Researcher: The target is methylmalonyl-CoA epimerase, and the binder is a nanobody, numbered sequentially rather than by an antibody scheme.

Target: MDLVQIAQRADDLERATAFYTLLLGSPPVATYEPPGLVFFDLGGVRLLIEHGAPSATVYLRVEDIDAAVAQAREAGTEVASEPHVIFAHADDTLGPRGTDEWQAFIRDSEGNLVGLVEHRPR

Starting binder: QVQLQESGGGSVQAGGSLTLSCAASGYTKSIMEMGWFRQAPGKENEGVAAIKVMLLTKTYADSVKGRFTISRDNAKDTVYLRMNSLKPEDTAIYYCASENYFADTRKAYTYWGQGTQVTVSS

Predicted complex (target, then binder):
């Protein structure tokens, strides 16, 4: 079984498109009007932005969570939760052994939460 | 408009190091990604390294992985390419490029610097 698509709700499709284009550093891979669908690529998984969609919380890997949050804040993005450790990986079950999992949350232009994740060697 | 200015090129013996800089000016808030391309005499332009502005995701050409490091100084809108263990085949003109997104036109545009020469002698 493979994950194919995740959806995010947008009240303003153009605003959300601009937000995710800058956040992901890539323009949409496809746009359909009608009915108002915008697709981004998340490493082989489609991110659908759509007016009526229920949102999912997505978590994006970053190499330096402190720098990513600082950059997002400078760009005017809301930081909902500052970087902090949520789990220490003693084995490889949920992440790389010998790392701490650091997470932060930002809000997109539509109010959806987006997680940022760094696995930092202990 | 965005202007890109490279610096730090020069001549070095094989095994040496150089650091290239690229300063961006103008409407830098539209930049999604900055990167380095190179062109050796008689060769096609090839991508070397890139960094996405918001989440700082880095990519490298296979030929430079482990030897070159890209980084970005957000406060100065400047990207660096630290080049270690240089080889004669790294000799080229190195160009800085930016990928920019403009919400009003819904289009991405590429801007290029003038280039800086790197020469690696055996």
């Amino acid at each position: 079984m493979d994950l194919v698509q995740i959806a995010q709700r947008a009240d303003d499709l153009e605003r959300a498109t601009a937000f995710y284009t800058l956040l992901l550093g890539s323009p949409p891979v496809a746009t359909y009007e009608p009915p108002g669908l915008v697709f981004f690529d998340l490493g082989g998984v489609r991110l659908l932005i759509e007016h009526g969609a229920p949102s999912a919380t997505v978590y994006l890997r970053v190499e330096d969570i402190d720098a990513a949050v600082a950059q997002a804040r400078e760009a005017g993005t809301e930081v909902a939760s500052e970087p902090h450790v949520i789990f220490a990986h003693a084995d490889d079950t949920l992440g790389p052994r010998g790392t701490d999992e650091w997470q932060a949350f930002i809000r997109d232009s539509e109010g959806n939460l987006v997680g940022l994740v760094e696995h930092r060697p202990r | 408009q965005v202007q890109l200015q490279e610096s730090g090129g020069g001549s070095v013996q094989a095994g040496g190091s150089l650091t290239l800089s690229c300063a961006a000016s103008g409407y830098t808030k539209s930049i999604m990604e900055m990167g380095w391309f190179r062109q050796a005499p008689g060769k096609e332009n090839e991508g070397v390294a890139a960094i996405k502005v918001m989440l700082l995701t880095k990519t490298y050409a296979d030929s430079v992985k482990g030897r070159f490091t890209i980084s970005r100084d957000n406060a100065k809108d400047t990207v660096y390419l630290r080049m270690n263990s240089l080889k004669p085949e790294d000799t080229a003109i190195y160009y800085c490029a930016s990928e920019n997104y403009f919400a009003d036109t819904r289009k991405a545009y590429t801007y290029w610097g003038q280039g800086t020469q790197v020469t690696v002698s055996s």

What is the site like?

Modeller: It is largely nonpolar, spanning the target's helix carrying T21 to L24, the G25 to P28 loop, strand residues L60 and L116, and the helix carrying A67 to A75. All structures and binding outcomes here are computed, not measured.

Researcher: The starting design is our baseline. Following S30Y, how does binding compare?

Modeller: It is predicted to be far worse. In CDR1, S30 only grazes the target's L22. Tyrosine packs against it, but the binder's M32 loses the target's P27, so the ring may displace the loop.

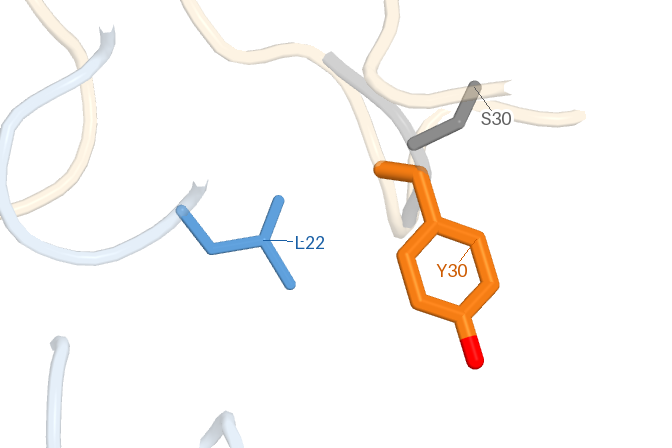
S30Y beside the target's L22, with the old side chain gray, the new one orange and target residues blue. In every panel, a dashed line is a polar contact in that particular model; the discussion ignores those that don't recur across predictions.

Researcher: Is L55Y predicted to be the better binder?

Modeller: No, far worse. L55 in CDR2 nestles among the target's L23, L60, V62 and L116. With tyrosine there is no reliable pose, suggesting that this hydrophobic pocket cannot accommodate a large ring with a polar tip.

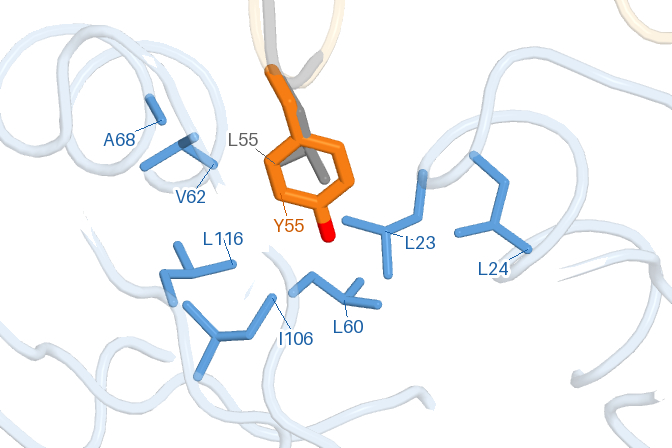
L55Y laid onto the earlier pose, near the target's L23, L60, V62 and L116.

Researcher: Is the M32I version a better binder than the baseline?

Modeller: Yes, it is predicted to be better, and becomes the baseline. This CDR1 residue keeps the target's L22, G25 and S26, and trades P27 for T21. The binder's M54 gains the target's Q71, while Y101 shifts from A18 to P27. The stiffer, branched isoleucine may seat its neighbours better.

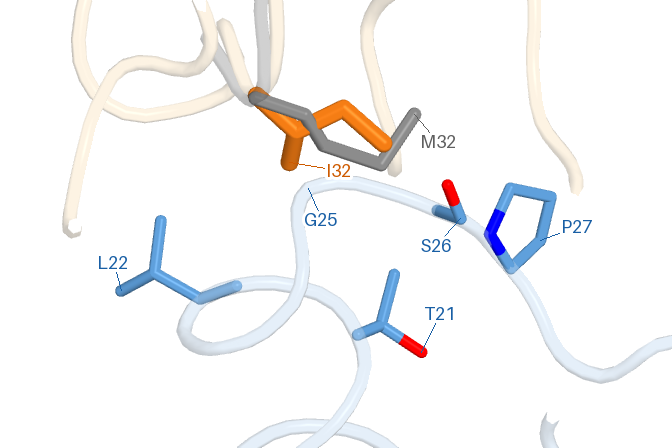
M32I with the target's T21, L22, G25, S26 and P27.

Researcher: Does I32S/K52S enhance binding?

Modeller: No, predicted binding drops sharply, and the pose is uncertain. The changes remove I32's nonpolar bulk and the CDR2 lysine that hydrogen-bonds to the target's S26 and G25 backbone. Serines are probably too short for those jobs, though their effects cannot be separated.

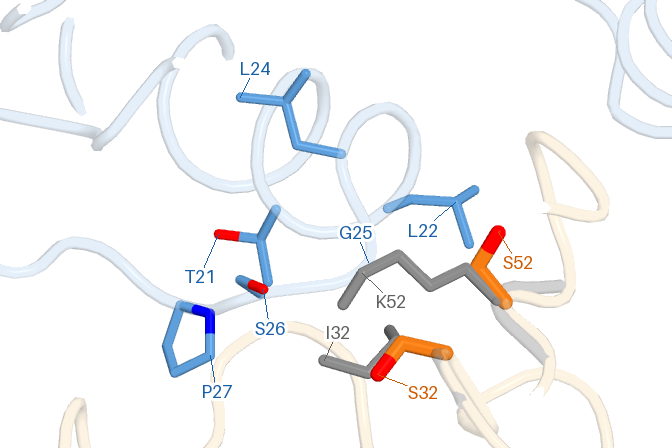
I32S/K52S laid onto the earlier pose, near the target's T21, L22, G25 and S26.

Researcher: What's the verdict on K52S/E99W?

Modeller: Unfavorable, with much weaker predicted binding. In CDR3, E99 only brushes the target's P27, whereas tryptophan covers T21 and G25 to P27. But S52 lacks the lysine's hydrogen bonds, and the binder's I32 loses the target's S26. The added packing may not repay those losses, or the ring may itself intrude.

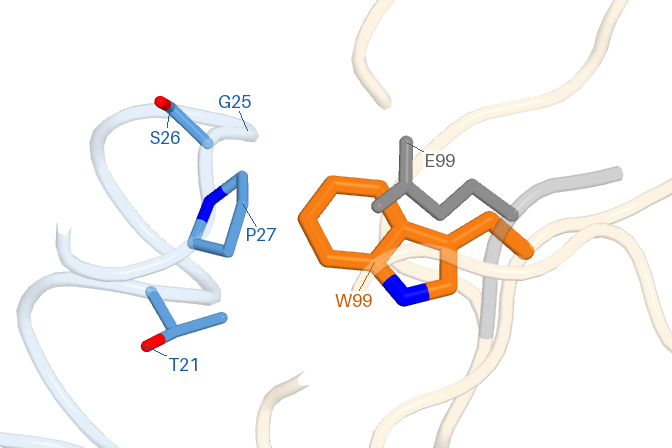
E99W with the target's T21, G25, S26 and P27.

Researcher: Is E99L/Y109K worth pursuing?

Modeller: Yes, it is predicted to bind better, and both changes join M32I in the baseline. The contacts don't explain why. L99 only skims the target's G25 and P27, position 109 has no lasting contact before or after, and the binder's R106 loses a salt bridge to the target's E14. Removing a charge beside that uncharged loop might help, but neither change is isolated.

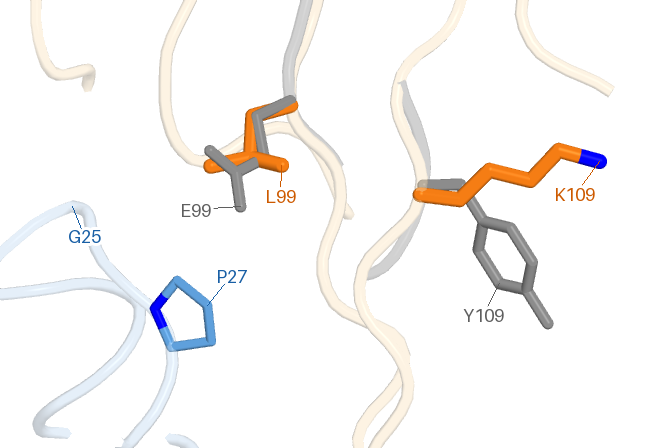
E99L/Y109K with the target's G25 and P27.

Researcher: Following L55W, how does binding compare with the baseline?

Modeller: It is predicted to be far worse, with no dependable pose. Tryptophan is hydrophobic like leucine, but probably too bulky for the space among the target's L23, L60, V62 and L116.

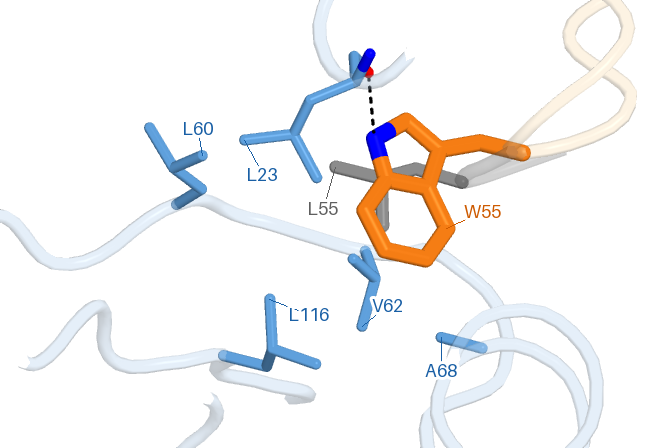
L55W with the target's L23, L60, V62, A68 and L116.

Researcher: Is L55I predicted to be the better binder?

Modeller: No, far worse. Of leucine's pocket partners, isoleucine keeps only the target's V62, and the binder's K58 loses its backbone hydrogen bond to the target's E63. The size is the same, so shape seems to matter: branching nearer the backbone may keep it from reaching in.

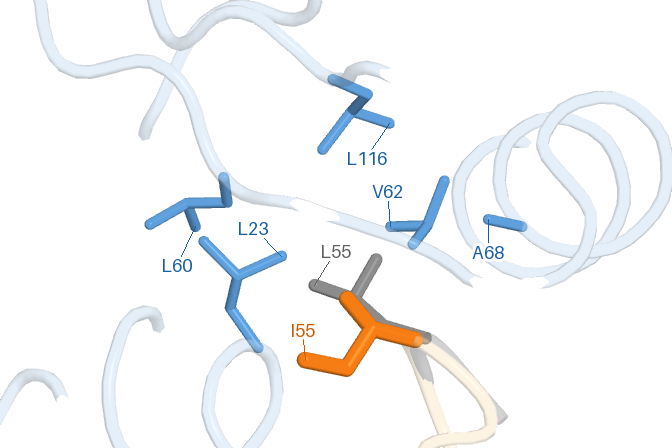
L55I with the target's L23, L60, V62, A68 and L116.

Researcher: Is the D104F version a better binder?

Modeller: No, they are on par in the prediction, so the baseline stays. D104 in CDR3 lightly touches the target's E14, and phenylalanine finds no stable partner. This position appears peripheral.

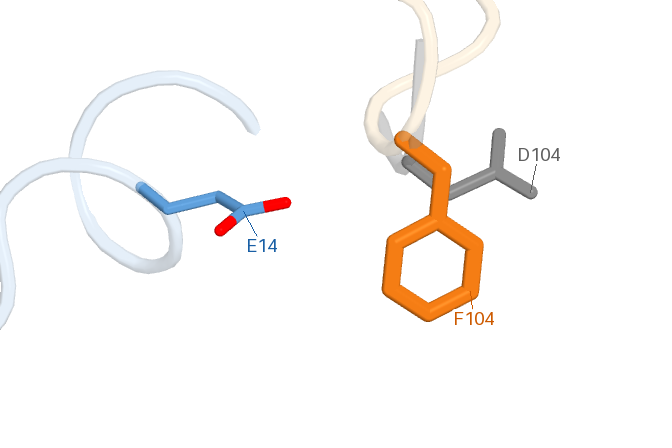
D104F with the target's E14.

Researcher: Does K52Q/R106L enhance binding?

Modeller: No, it reduces predicted binding. Glutamine still lies against the target's G25, but hydrogen-bonds to the L24 backbone instead of G25 and S26. In CDR3, leucine gives up R106's salt bridge to the target's E33 and rests against E14. Either lost positive charge could be responsible.

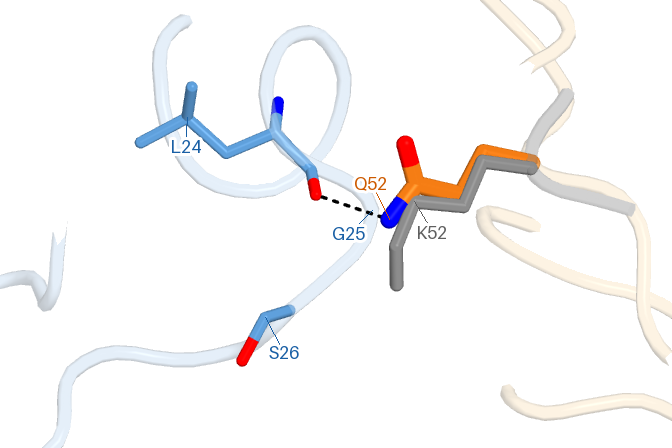
K52Q with the target's L24, G25 and S26.

Researcher: What's the verdict on E33S/L55A?

Modeller: Unfavorable: binding is expected to be much weaker. The binder's residue 33, in CDR1, just grazes the target's G25 either way. Alanine leaves the pocket largely empty, and the binder's K52 swaps its usual hydrogen bonds for one to the target's L24 backbone. I suspect L55A, though it isn't isolated.

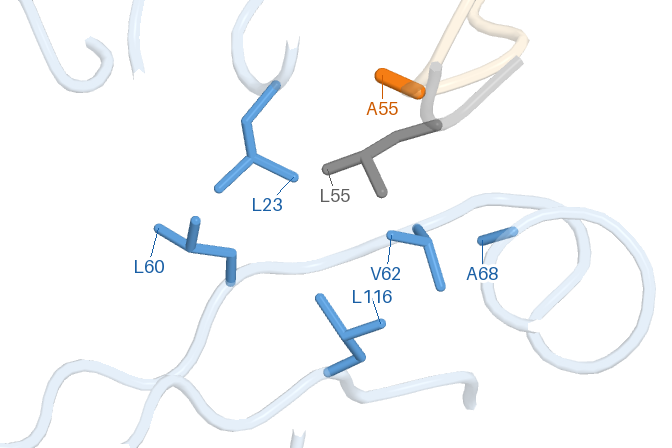
L55A with the target's L23, L60, V62, A68 and L116.

Researcher: Is M54R/Y101T worth pursuing?

Modeller: No, it is predicted to bind far worse. M54 in CDR2 lies against the target's L22, L23, Q71, A72 and A75. Arginine loses the alanines and brings charge to a mostly nonpolar patch. In CDR3, threonine keeps the target's T21 but lacks tyrosine's reach to P27. Both changes may contribute.

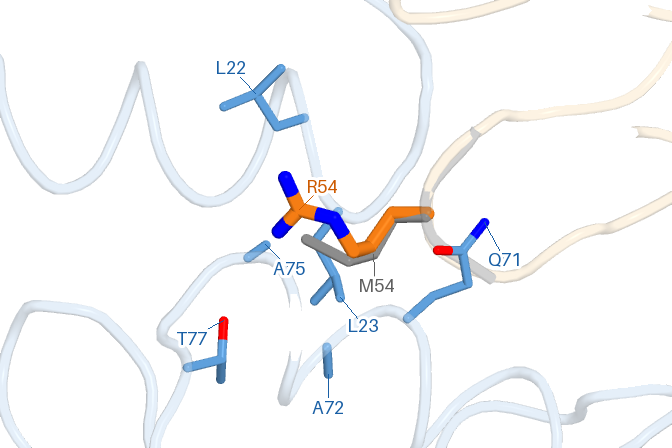
M54R with the target's L22, L23, Q71, A72 and A75.

Researcher: Following L56G/A108T, how does binding compare?

Modeller: It is predicted to be comparable, so the baseline stays. Glycine gives up L56's packing from CDR2 onto the target's A67, while residue 108 in CDR3 stays against P27. The binder's K58 also loses its hydrogen bond, and Y101 loses the target's P27. These contacts seem dispensable, unless the changes offset each other.

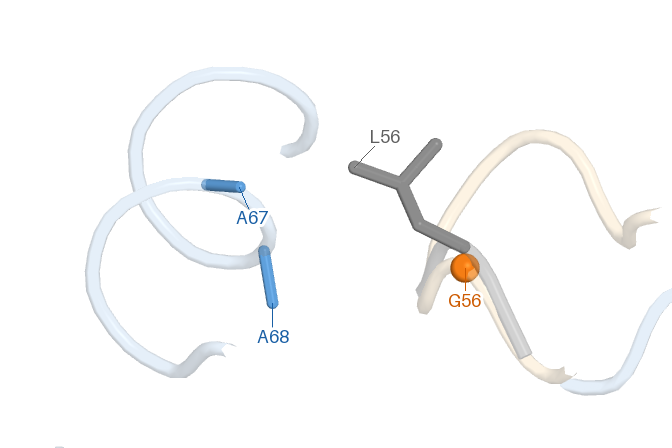
L56G with the target's A67 and A68.

Researcher: Is A108V predicted to be the better binder?

Modeller: No, comparable, and it isn't kept. Valine rests on the target's P27 just as alanine does, so there appears to be room for its extra bulk but no new partner.

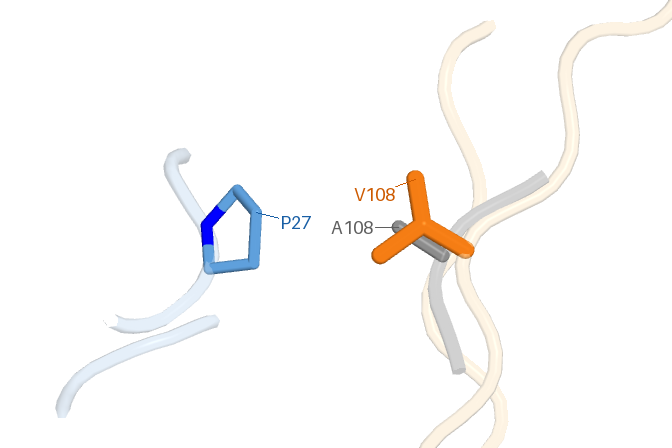
A108V with the target's P27.

Researcher: Is the I32M version a better binder than the baseline?

Modeller: No, it is predicted to be poorer. Methionine keeps the target's T21, L22, G25 and S26 and adds P27, but the binder's M54 loses the target's Q71. Isoleucine is thus favored with or without E99L/Y109K, perhaps because fit matters more than reach.

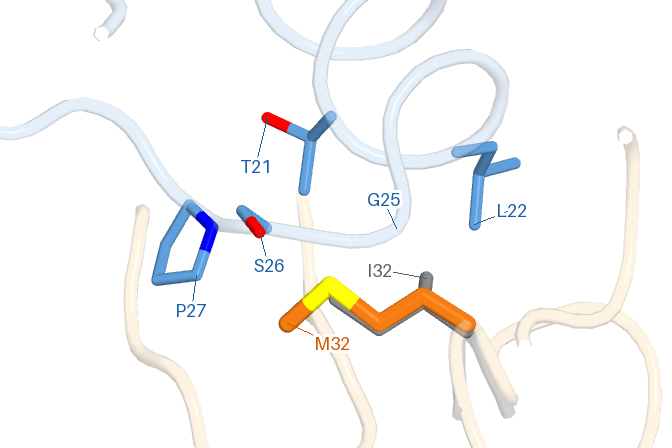
I32M with the target's T21, L22, G25, S26 and P27.

Researcher: Which design is best overall?

Modeller: M32I/E99L/Y109K, which has a confidently modelled interface and is predicted to bind far better than the start.

Final binder: QVQLQESGGGSVQAGGSLTLSCAASGYTKSIIEMGWFRQAPGKENEGVAAIKVMLLTKTYADSVKGRFTISRDNAKDTVYLRMNSLKPEDTAIYYCASLNYFADTRKAKTYWGQGTQVTVSS

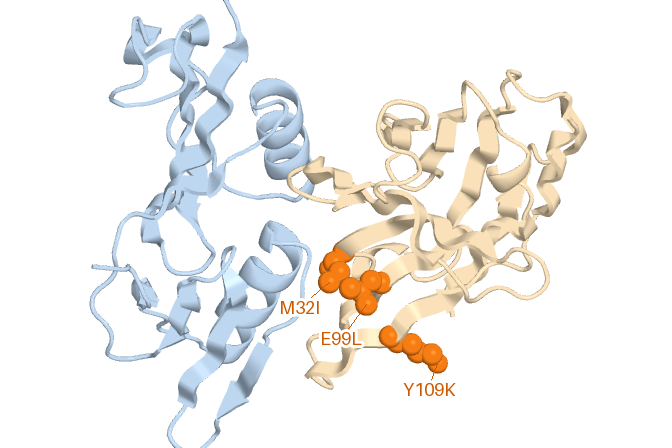
The final complex, with the target pale blue, the binder pale orange and side chains that differ from the start as orange spheres.

Researcher: What does this target want from a binder?

Modeller: The predictions favor a closely fitted hydrophobic core. Clearest are leucine at binder position 55, in the pocket formed by the target's L23, L60, V62 and L116, and isoleucine at 32, against T21, L22, G25 and S26.

With less certainty, because their changes come in pairs, they favor flexible, nonpolar M54 between the helices, K52 donating hydrogen bonds to the target's loop, aromatic Y101 over the target's T21 and P27, and R106 opposite the target's E33. L99 and K109 are favored together, while binder positions 56, 104 and 108 look tolerant.

They argue against aromatic, smaller or differently branched residues at 55, tyrosine at 30, and probably shortening K52 or putting charge at 54. An extra contact is no reason in itself to keep a change, especially when neighbouring residues lose theirs.